# Editing a minibinder against a heavy metal transport/detoxification protein

The target is a heavy metal transport/detoxification protein from Planctomycetia.

Target sequence: MSLLSRRSLLLAAAALTIAGLGSSVEARAESPAITYTTIQVKSMHCDACAKKIARKLYAIPGVVEVRADVPKNIAYVVPQKDKVLSPKQMWEAVEAAGFPVASLTGPTGTFQTKPR

Starting binder sequence: QLFERLYERYFRGSKGRIRRFFRQNPGIFYLFRRVAERTSSPEEMFRRLARREEEIERAGLSEEEEYRRMHRAVSREIERNWDLLSYSDLREP

Folding the sequences together gives this model.
Amino acid sequence: MSLLSRRSLLLAAAALTIAGLGSSVEARAESPAITYTTIQVKSMHCDACAKKIARKLYAIPGVVEVRADVPKNIAYVVPQKDKVLSPKQMWEAVEAAGFPVASLTGPTGTFQTKPR
Amino acid sequence: QLFERLYERYFRGSKGRIRRFFRQNPGIFYLFRRVAERTSSPEEMFRRLARREEEIERAGLSEEEEYRRMHRAVSREIERNWDLLSYSDLREP
């Protein structure tokens, strides 16, 4: 079995993602790692759940976009350029929507309990 | 289209703050457009927001406080019509 296929797979995956899906390419390299906050929600299993969470997150000044991946129970929060959003505010917004947070990862770190 | 005509009517000229806000906040602009296209009273949304933008301008605030108040004003218009949004509006513009 080939560890070398990972090197080929990286090239193929990048090409496949770009060529096969077009606009969906933005899902990988440019978007999430440094500027996004990723919020793992303990139980966001429905579209209505994601909508409630997004409503609360959009109320935070400096939030420019909220995306949700319901199958993965993840909310993504995009800040205004060069703005660092408060992890506490985002955590509390998801709680205010009625949903417990499992973890939050952003530019200031990863939190397994409500940030200060 | 109606959205484009209202945008031009209410936000052109000296309304640079609201246009800049929308450029800086493309996700919020997308949601604003969605609700404006679906509500039964889109002109009232534009009218209220234009008045609020003028109030913010006259207050002589710092850029940071202008942004916060502009964000609140736009978010309020979206919230008034939140039931017009679906999950798909939150996944992809």

The structures here are computed rather than measured, so every effect on binding is a prediction.

## Design 1: W82Q

W82, on binder helix 5, lies against K51, A54 and R55 of a target helix. Replacing it with glutamine is predicted to be harmful, and the starting binder remains the parent sequence. The variant cannot be placed reliably on the target. The broad indole probably covers the alanine and the aliphatic stems of the basic residues in a way that a small amide cannot.

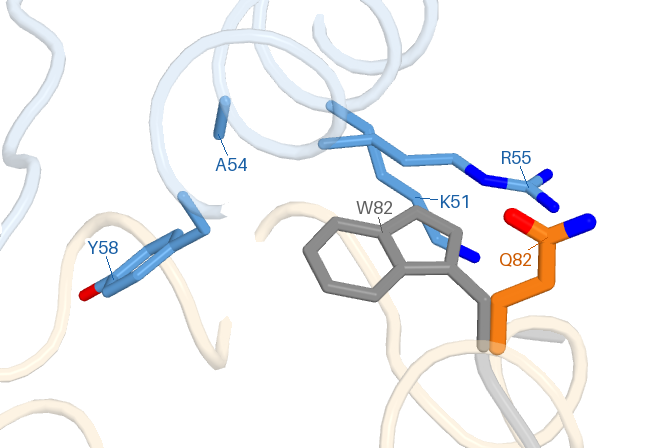
W82Q overlaid on the parent's pose, with the old side chain in gray, the new one in orange and target K51, A54, R55 and Y58 in blue. Throughout, dashed lines are the polar contacts of just the one model drawn; the discussion ignores those that don't recur across predictions.

## Design 2: N25D

Binder loop residue N25, which touches V64 on a target strand, becomes aspartate. The edit is predicted to be harmless but brings no gain, and it is not kept. D25 only grazes target G62, V63, V64 and Q80. Binder I28 loses its packing with target Y58 and V64, and binder H71 its hydrogen bond to the target V63 backbone, apparently at little net cost.

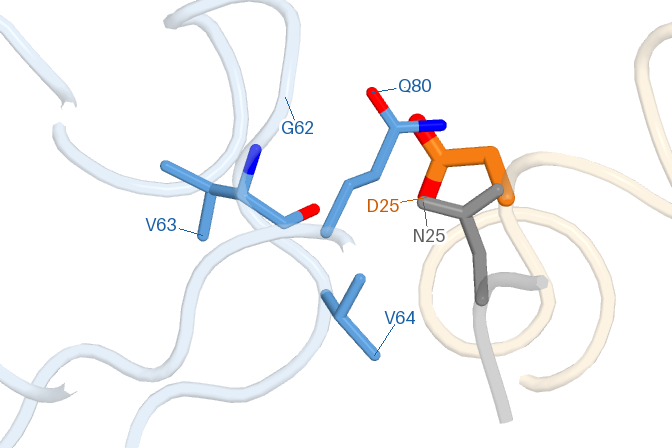
N25D beside target G62, V63, V64 and Q80.

## Design 3: N25Q

Glutamine keeps the amide of N25, the neighbor of target V64, and extends its reach. This design scores level with the parent sequence, so asparagine stays. Binder Q25 and Y67 gain hydrogen bonds to target Q80, while other contacts lapse, including the salt bridge from binder E64 to target K83. The gains and losses may simply cancel.

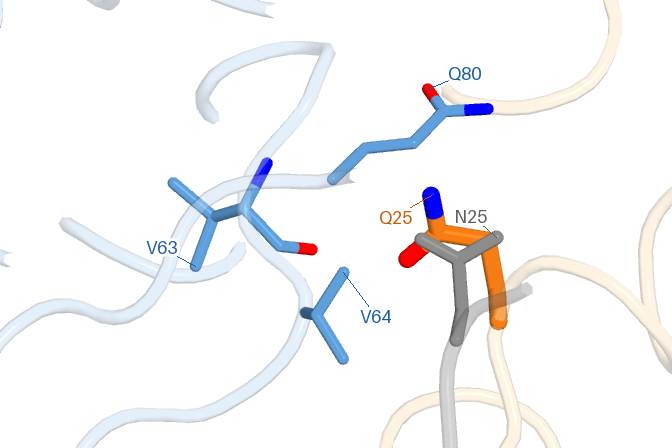
N25Q with target V63, V64 and Q80.

## Design 4: L90M

L90, in the binder's C-terminal loop, rests on target K51 and A54. Methionine here is neither favored nor disfavored by the calculation, and leucine is retained. M90 still meets A54, though no longer K51, which suggests that another hydrophobic side chain of similar size can do the job.

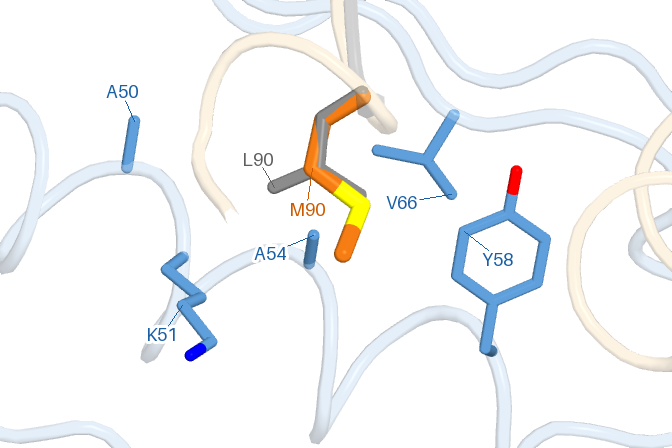
L90M among target A50, K51, A54, Y58 and V66.

## Design 5: L90D

The same leucine, lying over target K51 and A54, now becomes aspartate. The design scores below the parent sequence and is set aside. No dependable binding arrangement emerges. Although a lysine is nearby, the comparison with methionine suggests that this site needs nonpolar bulk, and a short carboxylate would be costly to strip of water.

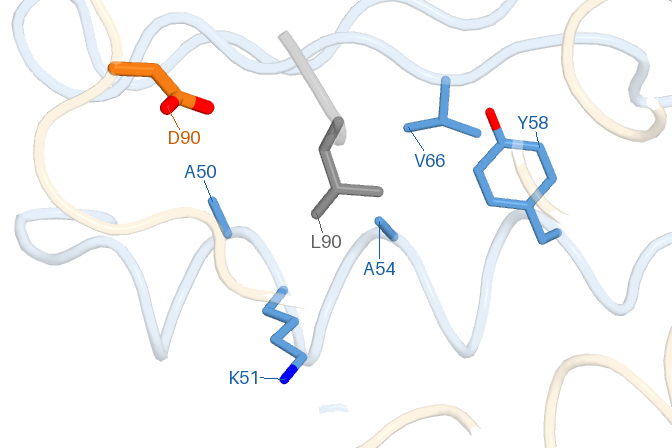
L90D superimposed on the parent's pose, with target A50, K51, A54, Y58 and V66.

## Design 6: R68L

R68 on binder helix 5 leans against P61 in a target loop. Changing it to leucine is predicted to be harmless, with no advantage to carry forward. L68 keeps the proline contact, so the positive charge seems unnecessary. Binder Y67 gains a hydrogen bond to target Q80, while the packing of binder N25 and I28 against target V64 disappears, as does the bridge from binder E64 to target K83.

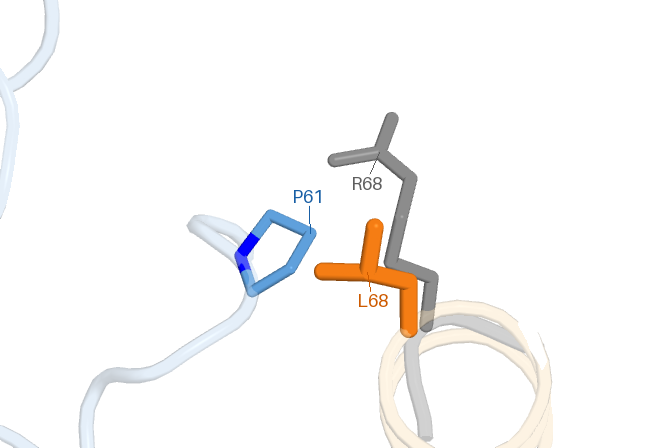
R68L next to target P61.

## Design 7: L85E

L85, in the loop after binder helix 5, hydrogen-bonds through its backbone to target K51. Glutamate at this position is disfavored by the calculation and is dropped. The model gives no trustworthy placement for the variant. Glutamate has the same backbone groups, so the leucine side chain may matter indirectly, perhaps by holding the loop in shape.

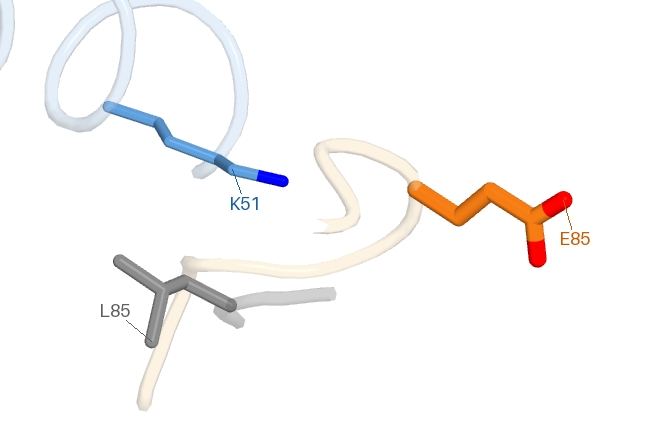
L85E laid over the parent's pose near target K51.

## Design 8: L85D

Aspartate puts a shorter acid in place of L85, whose backbone engages target K51. This edit is also predicted to be harmful, and leucine stays. The binder's position is again uncertain. Offering the lysine an opposite charge, at either length, does not appear to make up for losing the leucine.

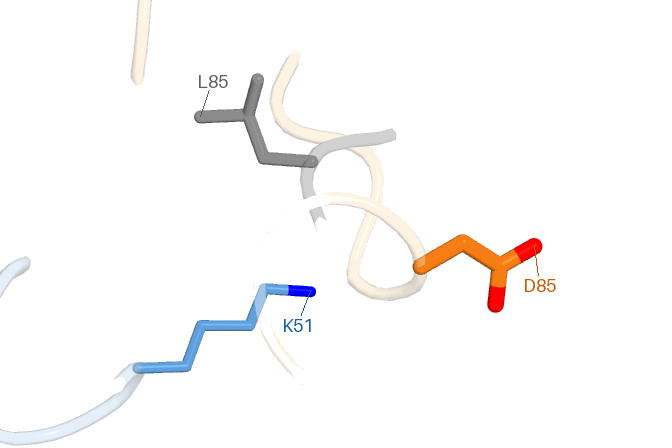
L85D and target K51, shown in the parent's pose.

## Design 9: H71M

H71 on binder helix 5 contacts target P61 and hydrogen-bonds to the backbone of target V63. With methionine there, the design scores below the parent sequence and is not kept. It has no well-defined docking geometry. A flexible thioether is probably a poor substitute for a compact ring that can both pack and donate a hydrogen bond to exposed backbone.

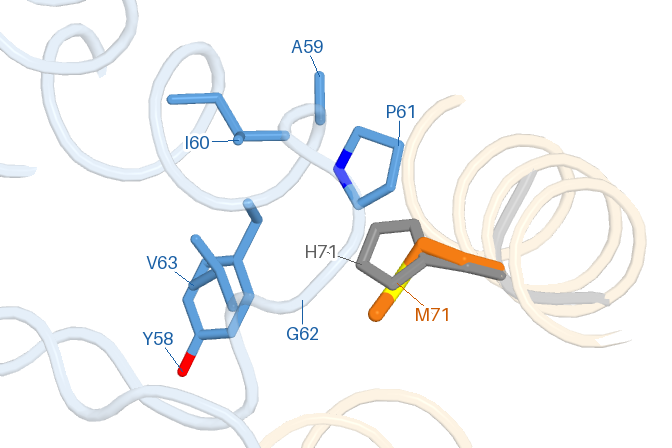
H71M overlaid on the parent's pose beside target Y58 through V63.

## Design 10: L85Q

Glutamine brings a polar but uncharged side chain to L85, the backbone partner of target K51. The calculation disfavors it, leaving the parent sequence unchanged. Once more the complex is poorly determined, so negative charge alone cannot explain the results with the acids. The common factor is the loss of a hydrophobic side chain, which plausibly supports the loop.

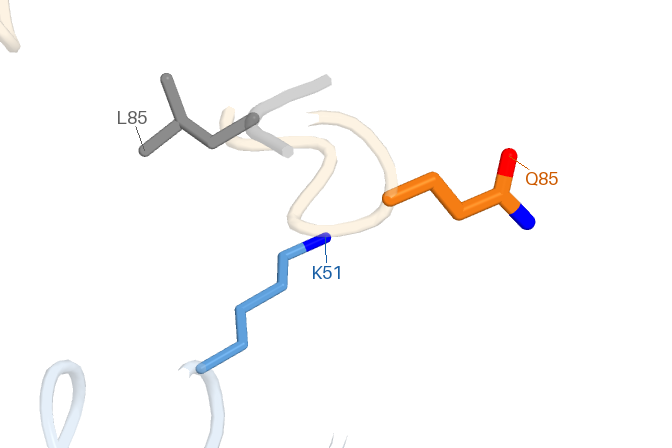
L85Q superimposed on the parent's pose, with target K51.

## Design 11: R68E

This edit reverses the charge of binder R68, which sits against target P61. The design scores about the same as the parent sequence, and arginine is retained. E68 preserves the proline contact and forms a salt bridge with target K83, while binder N25 and I28 lose their packing with target V64. Arginine, leucine and glutamate all serve, probably because a short stretch of aliphatic carbon is enough for the proline.

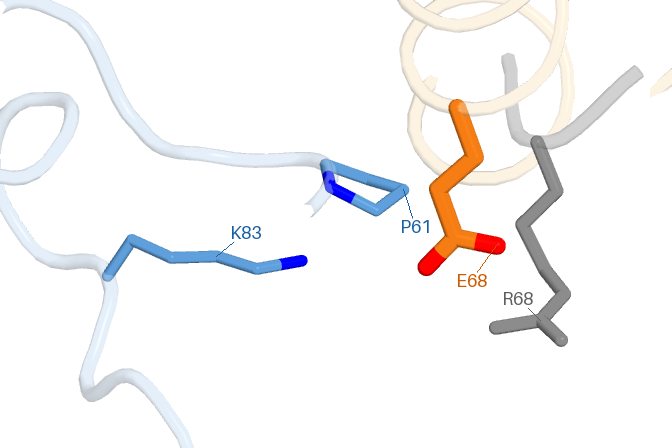
R68E with target P61 and K83.

## Design 12: Y30R

Y30 on binder helix 3 has no consistent contact with the target. Replacing it with arginine is predicted to be helpful, and this design becomes the parent sequence. R30 forms a salt bridge with E65 on the target strand, although the bridge between binder E64 and target K83 is lost. The long, positively charged side chain likely helps by giving an idle position a partner.

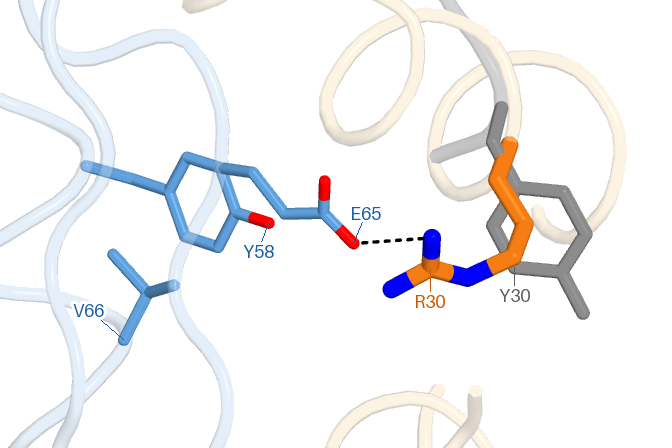
Y30R near target Y58, E65 and V66.

## Design 13: Y87L

In the new parent sequence, binder loop residue Y87 nestles among target D47, A50, A68 and V70 and hydrogen-bonds to the backbones of the last two. Leucine here is predicted to be harmless, but is no improvement and is not adopted. L87 touches only D47, and the backbone hydrogen bond between binder G27 and target V64 goes. Gains elsewhere may compensate: binder E64 pairs with target K83 again, and binder S75 hydrogen-bonds to the backbone of target Y58.

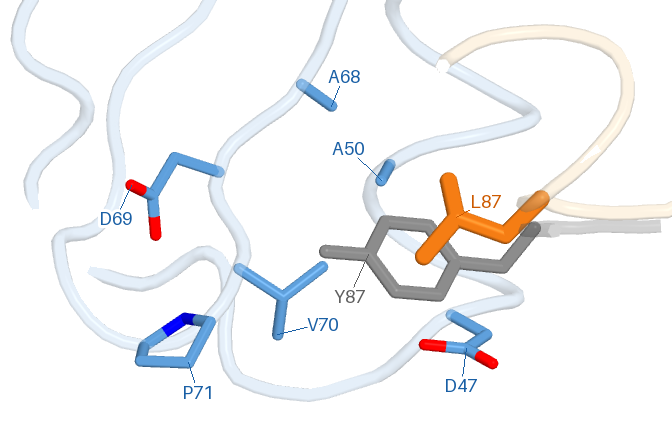
Y87L among target D47, A50, A68, D69, V70 and P71.

## Design 14: H71W

Tryptophan enlarges the ring of binder H71, which meets target P61 and the V63 backbone. The design scores below the parent sequence, so histidine stays. W71 actually spreads across target A59 through V63 and hydrogen-bonds to the backbones of target Y58 and I60. However, binder helix 3 loses the G27 backbone bond to target V64, the I28 contact with target Y58 and the R30 bridge to target E65. The larger ring may fit only at that helix's expense. Taken with methionine, this suggests that both the size and the polarity of histidine matter.

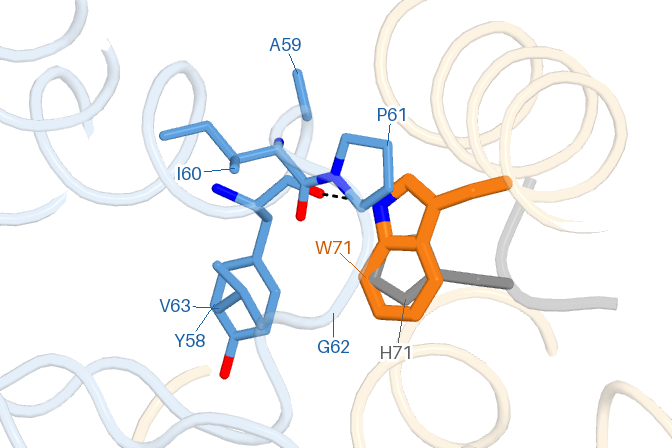
H71W alongside target Y58 through V63.

## Design 15: Y67A

Y67 on binder helix 5 covers target G62 and Q80. Trimming it to alanine is disfavored by the calculation, and tyrosine is kept. A67 makes a backbone hydrogen bond to Q80, and binder H71 and W82 pick up contacts. Meanwhile binder G27 loses its bond to target V64, and binder I28 and R68 stop touching target Y58 and P61, respectively. The flat ring over glycine probably helps set how the binder sits.

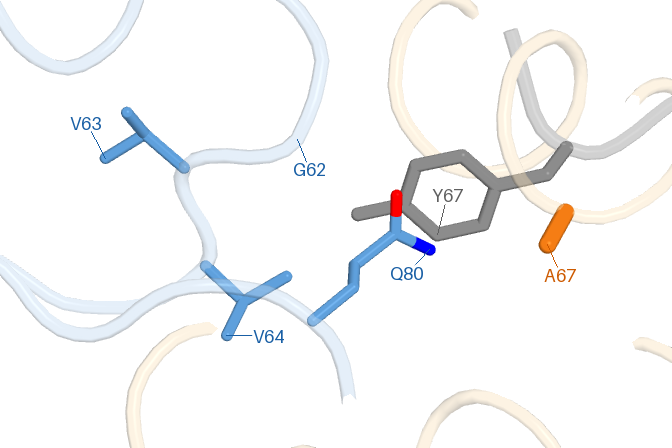
Y67A with target G62, V63, V64 and Q80.

## Design 16: P93W

The binder's last residue, P93, only brushes target E65 and R67. Exchanging it for tryptophan is predicted to be harmful, and the edit is discarded. W93 lies against R67 and binder Y67 gains a hydrogen bond to target Q80, while binder Y87 loses its packing with target A68. These changes do not clearly explain the result.

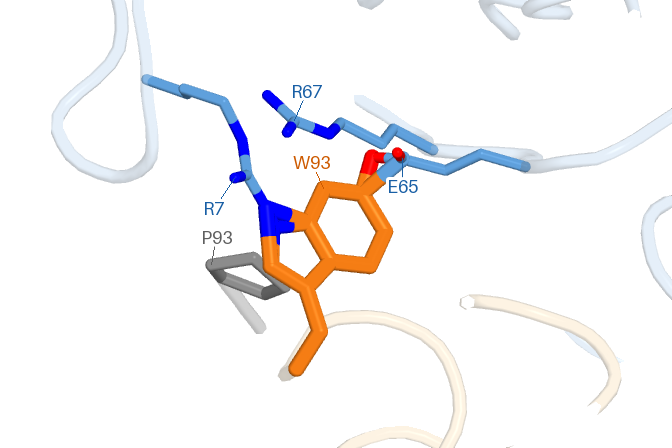
P93W near target R7, E65 and R67, with the parent binder overlaid on the new pose.

## Design 17: E92P

Binder loop residue E92 pairs with target R67 in the starting model but has no stable partner in the current parent sequence. With proline in its place the design scores above that parent, and E92P is carried forward with Y30R. P92 settles against A68 and D69 on the target strand. Its ring supplies a nonpolar surface and restricts the backbone, which may lower the cost of ordering the tail.

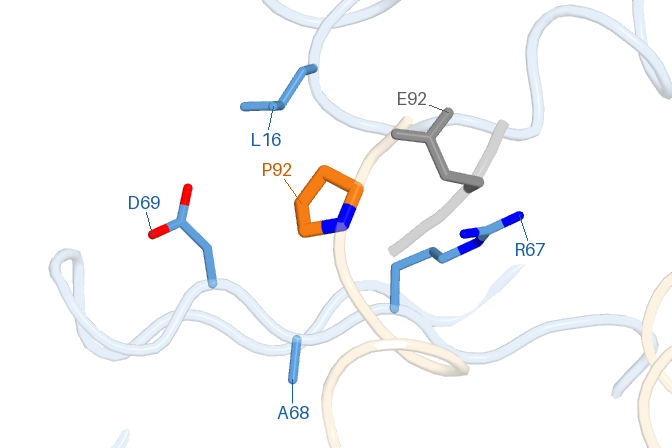
E92P with target L16, R67, A68 and D69, the parent binder superimposed on the new pose.

## Design 18: S75I

S75 on binder helix 5 makes only glancing contact with target Y58. Isoleucine here is strongly favored by the calculation, and the edit is kept. I75 presses against Y58 and binder Y67 now reaches target P61, while binder H71 gives up its hydrogen bond to the target V63 backbone. The branched hydrocarbon probably fills space that serine leaves open, joining binder I28 and L31 in a hydrophobic cluster around the target tyrosine.

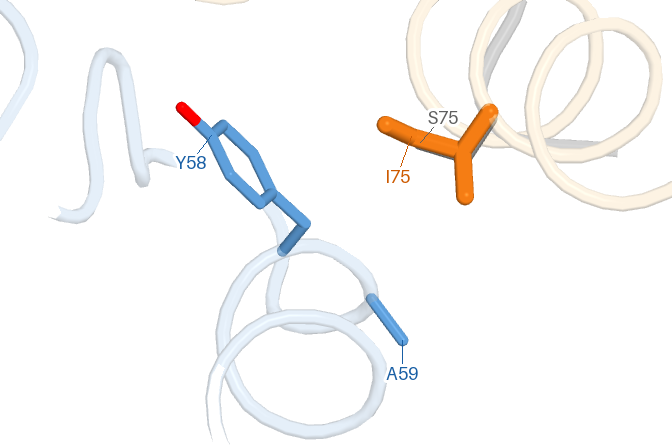
S75I beside target Y58 and A59.

## The resulting binder and what the target asks of it

The best design is Y30R+E92P+S75I, which scores far above the starting binder and has a confidently predicted interface.

Final binder sequence: QLFERLYERYFRGSKGRIRRFFRQNPGIFRLFRRVAERTSSPEEMFRRLARREEEIERAGLSEEEEYRRMHRAVIREIERNWDLLSYSDLRPP

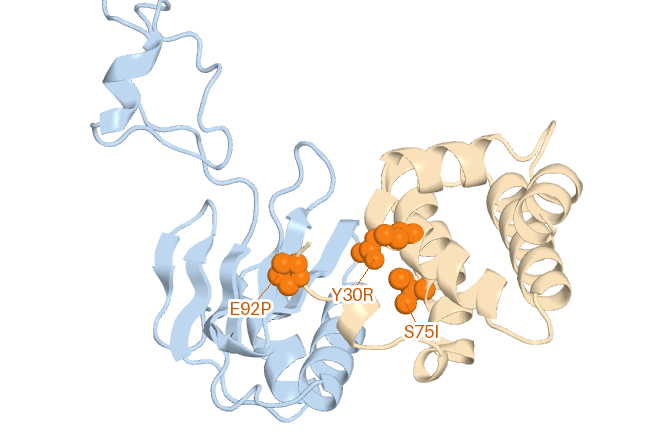
The whole final complex, with the target in pale blue, the binder in pale orange and the side chains that differ from the start as orange spheres.

The predictions favor hydrophobic cover along the target helix. Binder I28, L31 and I75 surround target Y58, with isoleucine at 75 giving the largest predicted gain. A large aromatic at binder 82 spans target K51, A54 and R55, and binder E79 pairs with that arginine. In the following loop, position 90 takes leucine or methionine, and position 85 prefers leucine to every polar residue tried.

At the target loop around P61, the calculation favors tyrosine at binder 67 and histidine at 71, which in the final model hydrogen-bonds to the backbones of target Y58 and I60. Along the target strand, binder G27 and I28 make backbone hydrogen bonds with V64, and the preferred side chains are arginine at 30, facing target E65, and proline at 92, against target A68 and D69. Binder positions 25, 68 and 87 tolerate the replacements tried.

The predictions argue against polar or acidic replacements for the hydrophobic residues at binder 82, 85 and 90, even beside a target lysine, and against removing the rings at 67 and 71. They also disfavor tryptophan at 71 or 93: added local contact does not by itself improve predicted binding, and each edit has to be judged across the whole interface.